The target is aconitate hydratase from Bacillales.

Target sequence: MIHCSDRQFVHELIVFELAIRTLKYDFSLLPTFKMHRFYAHMLEQFVESLRIEYAICKKLLAKKGIRLAQFVKVDAYFCDVRLVTAGEELTIRYANQALKIAVEELLFKKLKNESLFPKKHL

Starting antibody Fv, with heavy (HC) and light (LC) chains each numbered sequentially: VH: QVELVQSGAEVKKPGESLKISCKGSGYTFTYRSIGWVRQAPGKGLEWMGIILPGNSNTRYSPSFQGQVTISADKSISTAYLQWSSLKASDTAMYYCATREDYDLELAYWGQGTLVTVSS VL: DIALTQPASVSGSPGQSITISCTGTSSDVGDYDDVSWYQQHPGKAPKLMIYDDSRRPSGVSNRFSGSKSGNTASLTISGLQAEDEADYYCSSLIFRELKYVFGGGTKLTVL

Here is the predicted structure of the unmutated complex.
Amino acid sequence: MIHCSDRQFVHELIVFELAIRTLKYDFSLLPTFKMHRFYAHMLEQFVESLRIEYAICKKLLAKKGIRLAQFVKVDAYFCDVRLVTAGEELTIRYANQALKIAVEELLFKKLKNESLFPKKHL
Amino acid sequence: QVELVQSGAEVKKPGESLKISCKGSGYTFTYRSIGWVRQAPGKGLEWMGIILPGNSNTRYSPSFQGQVTISADKSISTAYLQWSSLKASDTAMYYCATREDYDLELAYWGQGTLVTVSS
Amino acid sequence: DIALTQPASVSGSPGQSITISCTGTSSDVGDYDDVSWYQQHPGKAPKLMIYDDSRRPSGVSNRFSGSKSGNTASLTISGLQAEDEADYYCSSLIFRELKYVFGGGTKLTVL
């Protein structure tokens, strides 16, 4: 089972992973837009800092024996996120819209005044 | 294949300015951080700082804060290490290094730039 | 302040196993810090040999192994060969701060 103090880190890892997947997909589409150089410039402002934060979060959870294994589409409204902890699988069900909103909020925070590096604590 | 190619050796006098370079290829330059590492003659490795070329944000080791400037020109995939006024104690080999996309360790290193500062 | 202590030198004969230690404070080698090991031959850039305490990058011989216990990390080289003669640096990655710290280095001599 995931300790309640670790649940926020798990949520953050899930949101980071989904954000990175979404940006990777969007990057693959950029050449089809007239203003592709502008869009690429906007995305490169935070993509590396996002990857760094993801890597740090992954390491923190790995120290607790928690690893993100897979996203599984359930239907148009839900997905299941599978985690491995203590040699067991755990599944957390997310509303797709809630994850989309969380990813959007993360990306907008990165555009405003987000620190390049993660906070020193939790 | 990720490759970092650094500028050639430099011989300078105390008080002179210097800017050395590190050009990245084989990857998207703006998607990976560049770190700088110093090695004084016969001494060990010292981490100096890091830049994210996509937004130019930097972080310095406390020992080097205010002593050097790390910068990048993403249009030519190049990071820089710069001194406004060199000291004899700046004599060292300087390496740039970068990491894999989703790892934090310094997996790829430039060949080094020897900087010699003597009167 | 953060410091990693390594022996100045170690030596061994071909075919033997040797171990290089790397000791720090609890914040340098603890649960929140990953240890890496770098090999440096004279005049060459460092090469990453071990990361995440014990993992090997692709292309690194399985003769190299890493471990960590408490505040001490260890690099073990089995089946010692002449080309293993080099300087070895441990590095602690304080990943919450994205801060890299290097040990003082250990000169390995193959007799």

All structures and binding outcomes here are a computer model's predictions, not measurements.

Round 1, HC Arg32Tyr/LC Phe95Gln, scored far below the starting design. HC Arg32 had only grazed target Glu48, whereas LC Phe95 in CDR-L3 had rested against target Ile56, Lys59, Leu60 and Lys63. Losing that aromatic cover may have mattered, but the variant could not be placed reliably.

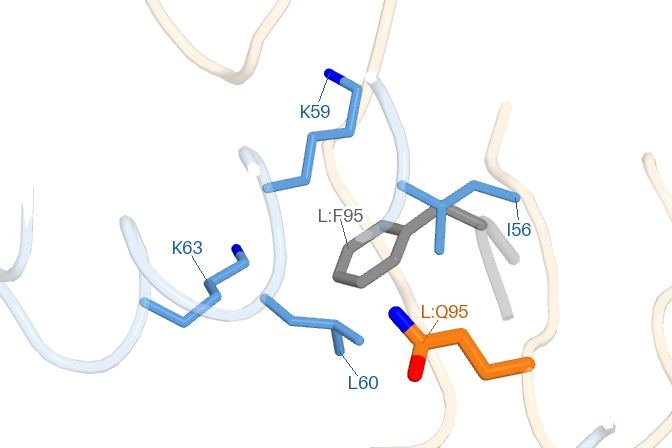
LC Phe95Gln overlaid on the earlier pose, with the old side chain gray, the new one orange, and target Ile56, Lys59, Leu60 and Lys63 blue. Here and below, any dashes link polar atoms that lie close in one sampled model; the text follows the consensus of the predictions, so the two can differ.

In round 2, HC Arg59Val/Asp101Asn brought a large predicted loss. HC Arg59 had leaned on target Phe117, and HC Asp101 in CDR-H3 had formed a salt bridge with target Arg51, which a neutral amide cannot do. No dependable pose emerged.

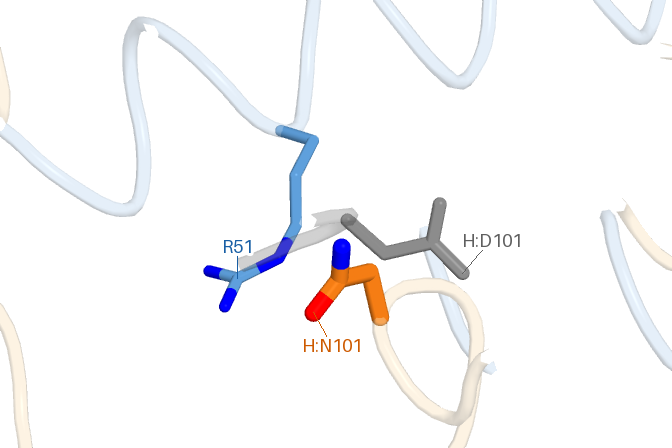
HC Asp101Asn beside target Arg51.

Round 3, HC Arg32Gly/LC Asp31Pro, sharply reduced predicted binding. The original residues only brushed target Glu48 and Lys63, respectively, so contacts explained little, and the new pose was uncertain. Glycine and proline may have altered the shapes of the CDR1 loops.

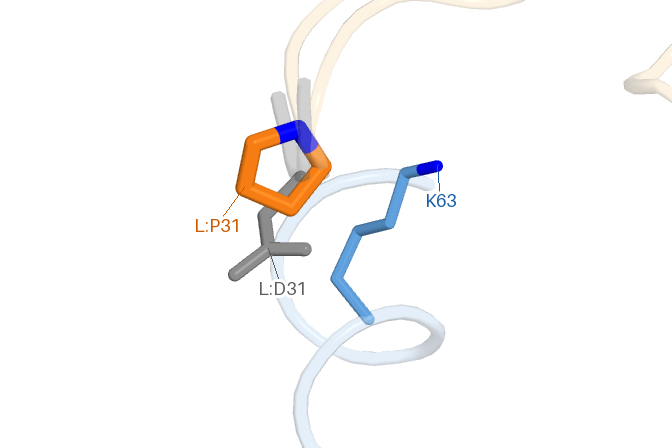
LC Asp31Pro overlaid on the earlier pose near target Lys63.

With HC Leu52Lys/Glu105Asp in round 4, the antibody was far less likely to bind, by the model. HC Leu52 in CDR-H2 had nestled against target Glu48, Ser49 and Ile52, while HC Glu105 paired with target Lys59. Burying a charge or shortening the acid could have hurt, though there was no trustworthy pose to check.

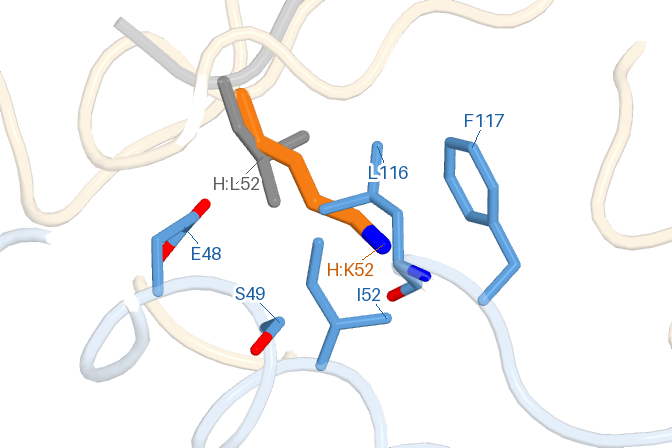
HC Leu52Lys overlaid on the earlier pose near target Glu48, Ser49 and Ile52.

Round 5, HC Leu104Tyr/LC Asp33Gln, also scored far below the start, which remained the incumbent. HC Leu104 had fitted among target Ile52, Ala55 and Lys59, while LC Asp33 hardly reached target Lys63. Tyrosine was perhaps too bulky for the leucine's site, but the variant's placement was unresolved.

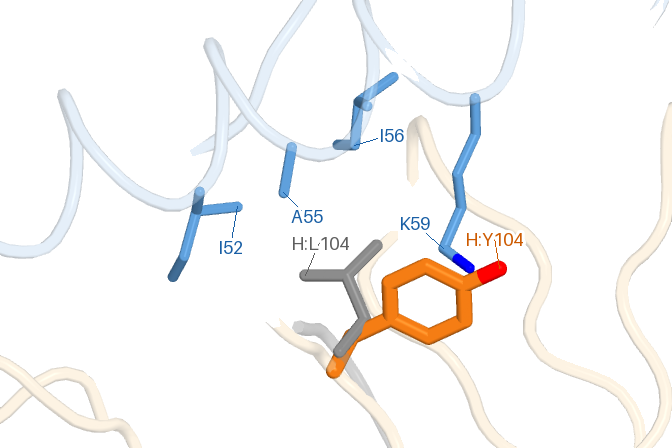
HC Leu104Tyr overlaid on the earlier pose among target Ile52, Ala55, Ile56 and Lys59.

Round 6, HC Tyr31Phe/Arg99Glu, gave a predicted gain and became the incumbent. In CDR-H1, Tyr31 had touched target Phe27, Glu44, Val47 and Arg51; in a shifted pose, the less polar phenylalanine lay against Lys24, Phe27 and Val47. The charge reversal at HC 99 traded a salt bridge with target Glu48 for one with Arg51. HC Thr28 also reached target Phe27, while HC Ser33 let go of target Glu48. Neither replacement could be credited alone.

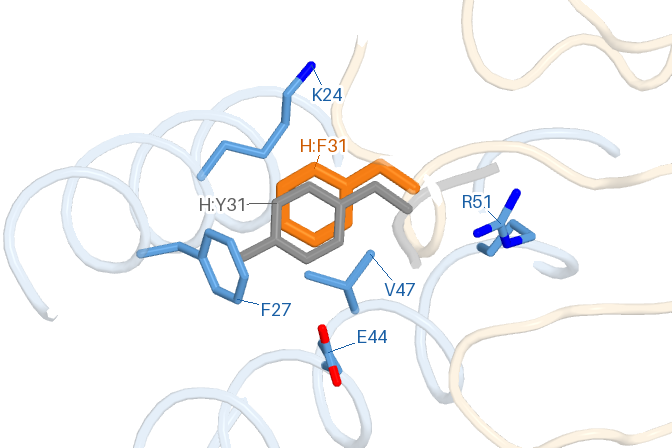
HC Tyr31Phe, with the old binder overlaid on the new pose, near target Lys24, Phe27 and Val47.

In round 7, HC Phe31Tyr/Glu99Pro reduced predicted binding. The restored tyrosine left the patch formed by target Lys24, Phe27 and Val47 for Arg51, and proline gave up the salt bridge to that arginine. HC Thr28 lost target Phe27 too, so poorer coverage of the patch was a plausible cause.

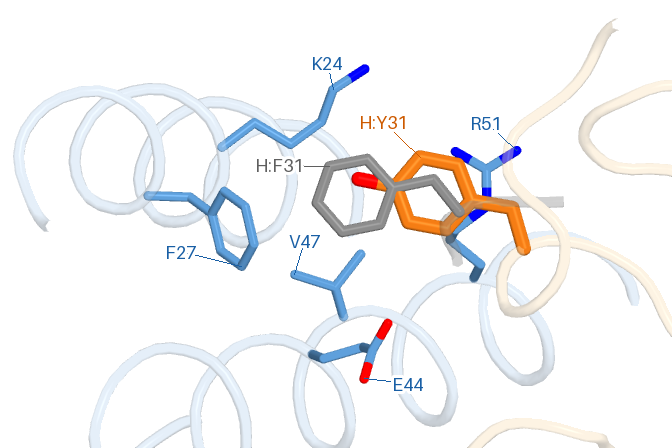
HC Phe31Tyr among target Lys24, Phe27, Val47 and Arg51.

Round 8, HC Leu52Asn/Tyr102Phe, scored above the incumbent and was carried forward. The pose moved again. HC Leu52 had by then been lying against target Arg51, whereas the polar asparagine met Glu48. The ring at HC 102 kept target Ile20 and Tyr54 but exchanged Lys24, Val47 and Arg51 for Glu17 and Arg21, adding a backbone hydrogen bond with Lys58. HC Asn57 gained a hydrogen bond to target Glu48, suggesting that a polar CDR-H2 suited this acid.

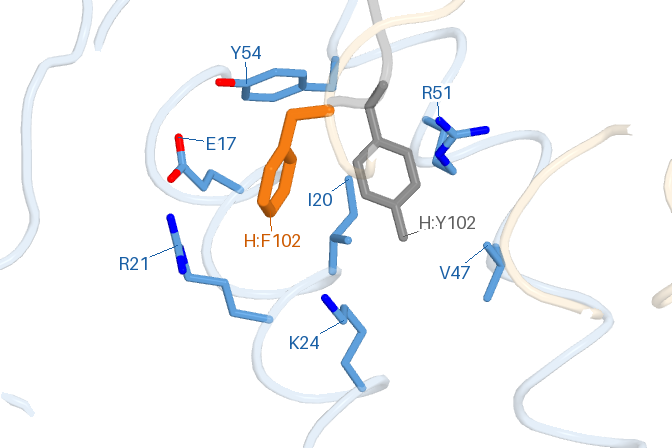
HC Tyr102Phe near target Glu17, Ile20, Arg21, Arg51 and Tyr54.

Round 9 combined HC Phe102Tyr/LC Phe95Asn, for a large predicted loss. Tyrosine kept most of the ring's contacts, apart from target Tyr54. LC Phe95 had covered target Ala55, Ile56 and Leu122, while asparagine only skimmed the first two. Lost hydrophobic packing was a likely contributor.

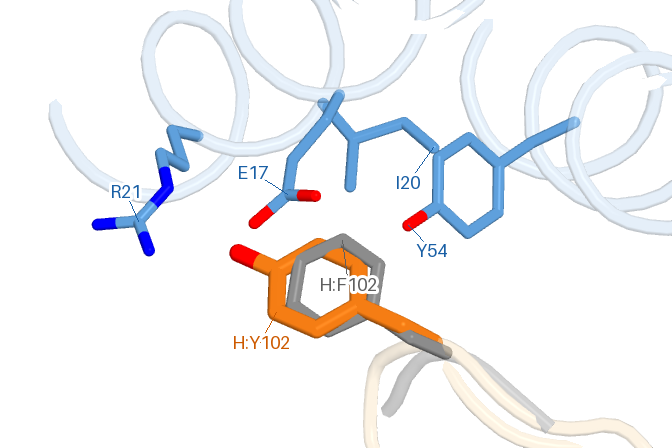
HC Phe102Tyr beside target Glu17, Ile20, Arg21 and Tyr54.

HC Arg32Tyr/Phe102Tyr, in round 10, fell far below the incumbent in the model. HC Arg32 had made only glancing contact with target Arg51, while HC Phe102 had occupied the site around target Ile20. Without a credible pose, contacts could not explain the drop.

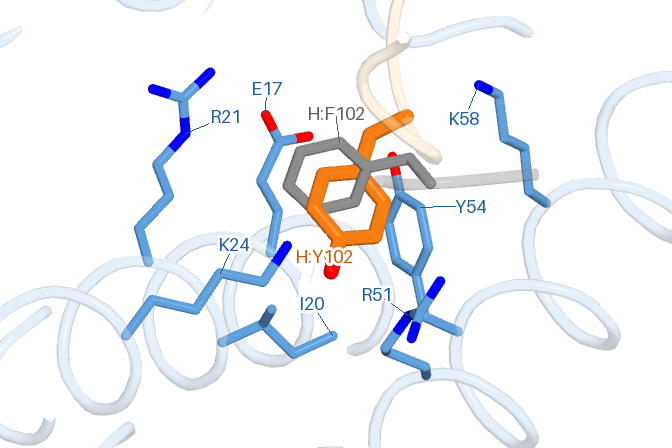
HC Phe102Tyr near target Ile20, Arg21, Tyr54 and Lys58.

Round 11, HC Thr28Asp/Thr30Arg, made binding less likely, by the model. HC Arg30 replaced threonine's hydrogen bond to target Glu44 with a salt bridge and reached Phe27. However, HC Asp28 lost target Phe27 and scarcely met Lys24, and HC Phe31 slipped off target Leu23. The new charge pair apparently did not offset the disturbed packing.

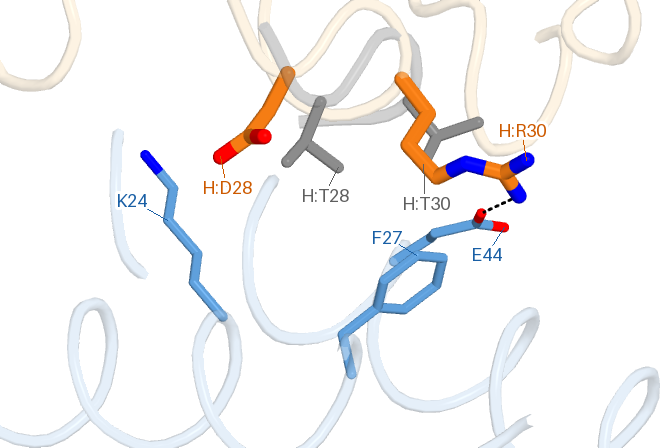
HC Thr28Asp/Thr30Arg beside target Lys24, Phe27 and Glu44.

In round 12, HC Asp101Tyr/Leu104Ser greatly reduced predicted binding. HC Asp101 had formed a salt bridge with target Lys24, and HC Leu104 had sat against target Arg51 and Ala55. Removing both a charge and a hydrophobic side chain probably undermined CDR-H3, although no reliable pose was found.

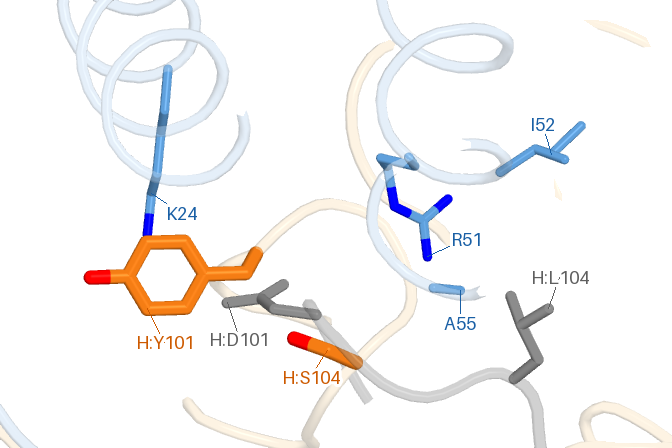
HC Asp101Tyr/Leu104Ser near target Lys24, Arg51, Ile52 and Ala55.

Round 13, HC Phe102Leu/LC Asp31Thr, scored below the incumbent. Leucine retained target Glu17, Ile20 and Tyr54 but lost Arg21 and the backbone bond with Lys58, while threonine dropped the aspartate's contact with target Lys63. A ring may fill the HC 102 site better, though the two effects were not separated.

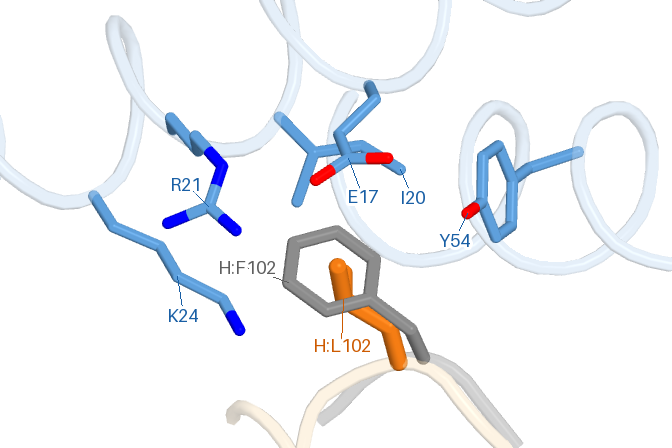
HC Phe102Leu among target Glu17, Ile20, Arg21 and Tyr54.

With LC Asp34Ser/Ser54Asp in round 14, predicted binding improved, giving a new incumbent. LC Ser34 surrendered a salt bridge to target Lys59, and LC 54 had no lasting target contact before or after. The benefit may have been indirect: HC Asn52 and Asn57 gained hydrogen bonds to target Glu48 and Lys119, respectively, and LC Arg96 paired with target Glu53.

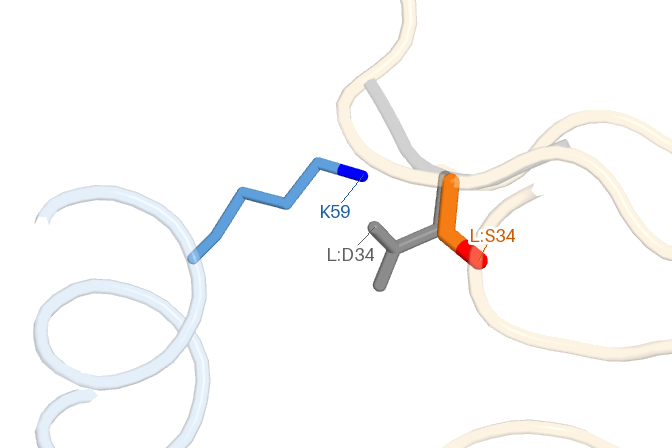
LC Asp34Ser beside target Lys59.

Round 15, HC Glu99Pro/Phe102Tyr, left predicted binding essentially unchanged, and the incumbent stayed. Tyrosine reproduced phenylalanine's contacts, while proline lost the salt bridge to target Arg51. HC Asn55 and Asn57 lost hydrogen bonds to target Glu48, perhaps balanced by relief of the repulsion between HC Arg32 and target Lys24. This tolerance pointed to the partner replacements as the liabilities in rounds 7, 9 and 10, though the backgrounds differed.

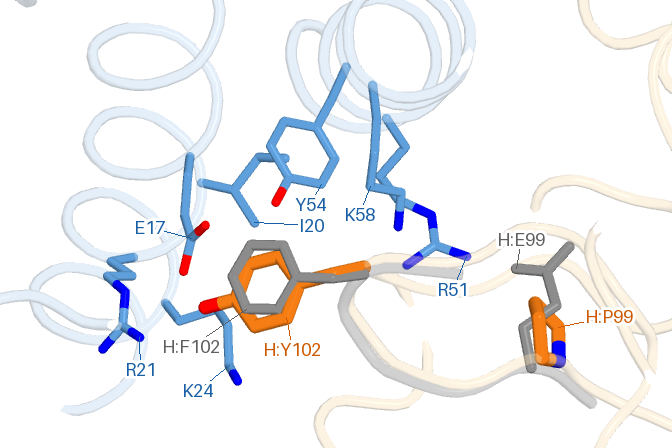
HC Glu99Pro/Phe102Tyr near target Ile20, Arg51, Tyr54 and Lys58.

Round 16, HC Asn52Val/Phe102Tyr, produced a large predicted loss. Valine still touched target Glu48, but its side chain could not hydrogen-bond. The pose shifted, and HC Tyr102 left target Glu17, Arg21 and Lys58 for Lys24, Val47 and Arg51. Since tyrosine had been tolerated in round 15, losing the asparagine was the likelier cause.

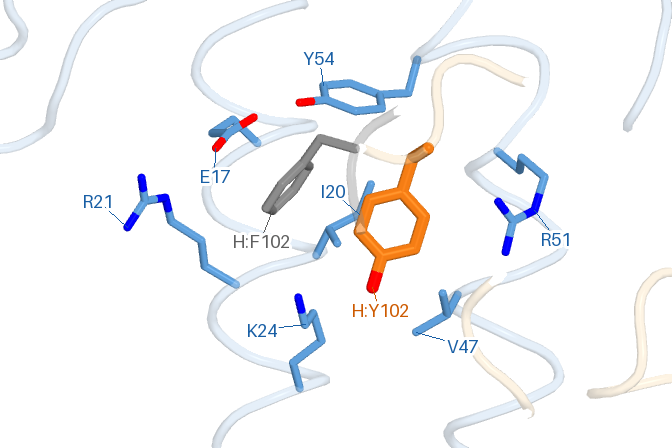
HC Phe102Tyr among target Ile20, Lys24, Val47, Arg51 and Tyr54.

The best design overall came from round 14 and scored far above the start, with a confidently predicted interface. It carried HC Tyr31Phe/Leu52Asn/Arg99Glu/Tyr102Phe and LC Asp34Ser/Ser54Asp.

Final sequence: VH: QVELVQSGAEVKKPGESLKISCKGSGYTFTFRSIGWVRQAPGKGLEWMGIINPGNSNTRYSPSFQGQVTISADKSISTAYLQWSSLKASDTAMYYCATEEDFDLELAYWGQGTLVTVSS VL: DIALTQPASVSGSPGQSITISCTGTSSDVGDYDSVSWYQQHPGKAPKLMIYDDDRRPSGVSNRFSGSKSGNTASLTISGLQAEDEADYYCSSLIFRELKYVFGGGTKLTVL

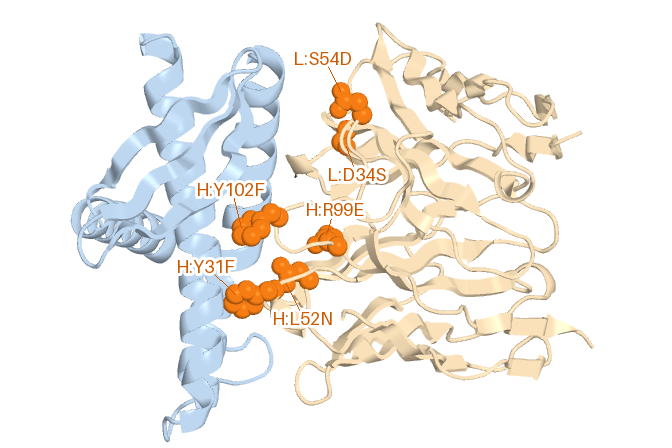
The final complex, with the target pale blue, the binder pale orange and the replaced side chains as orange spheres.

Because replacements came in pairs, preferences at single positions remain inferences. The predictions favored hydrophobic side chains spread along the target's helices: phenylalanine at HC 31 against target Leu23, Phe27 and Val47, an aromatic ring at HC 102 against target Ile20 and Tyr54, leucine at HC 104 against target Ile52 and Ala55, and phenylalanine at LC 95 against target Ile56. Around these they favored polar partners, with HC Asn52 bonding to target Glu48, HC Thr30 to target Glu44, and acids at HC 101 and 103 facing target Lys24 and Lys58. The salt bridges from HC 99 and LC 34 appeared dispensable.

The predictions disfavored designs with small polar residues at LC 95, serine or tyrosine at HC 104, lysine or valine at HC 52, no acid at HC 101, or charges at HC 28 and 30. Every variant replacing HC Arg32 also fared badly despite its marginal contacts, so that position seemed best left alone.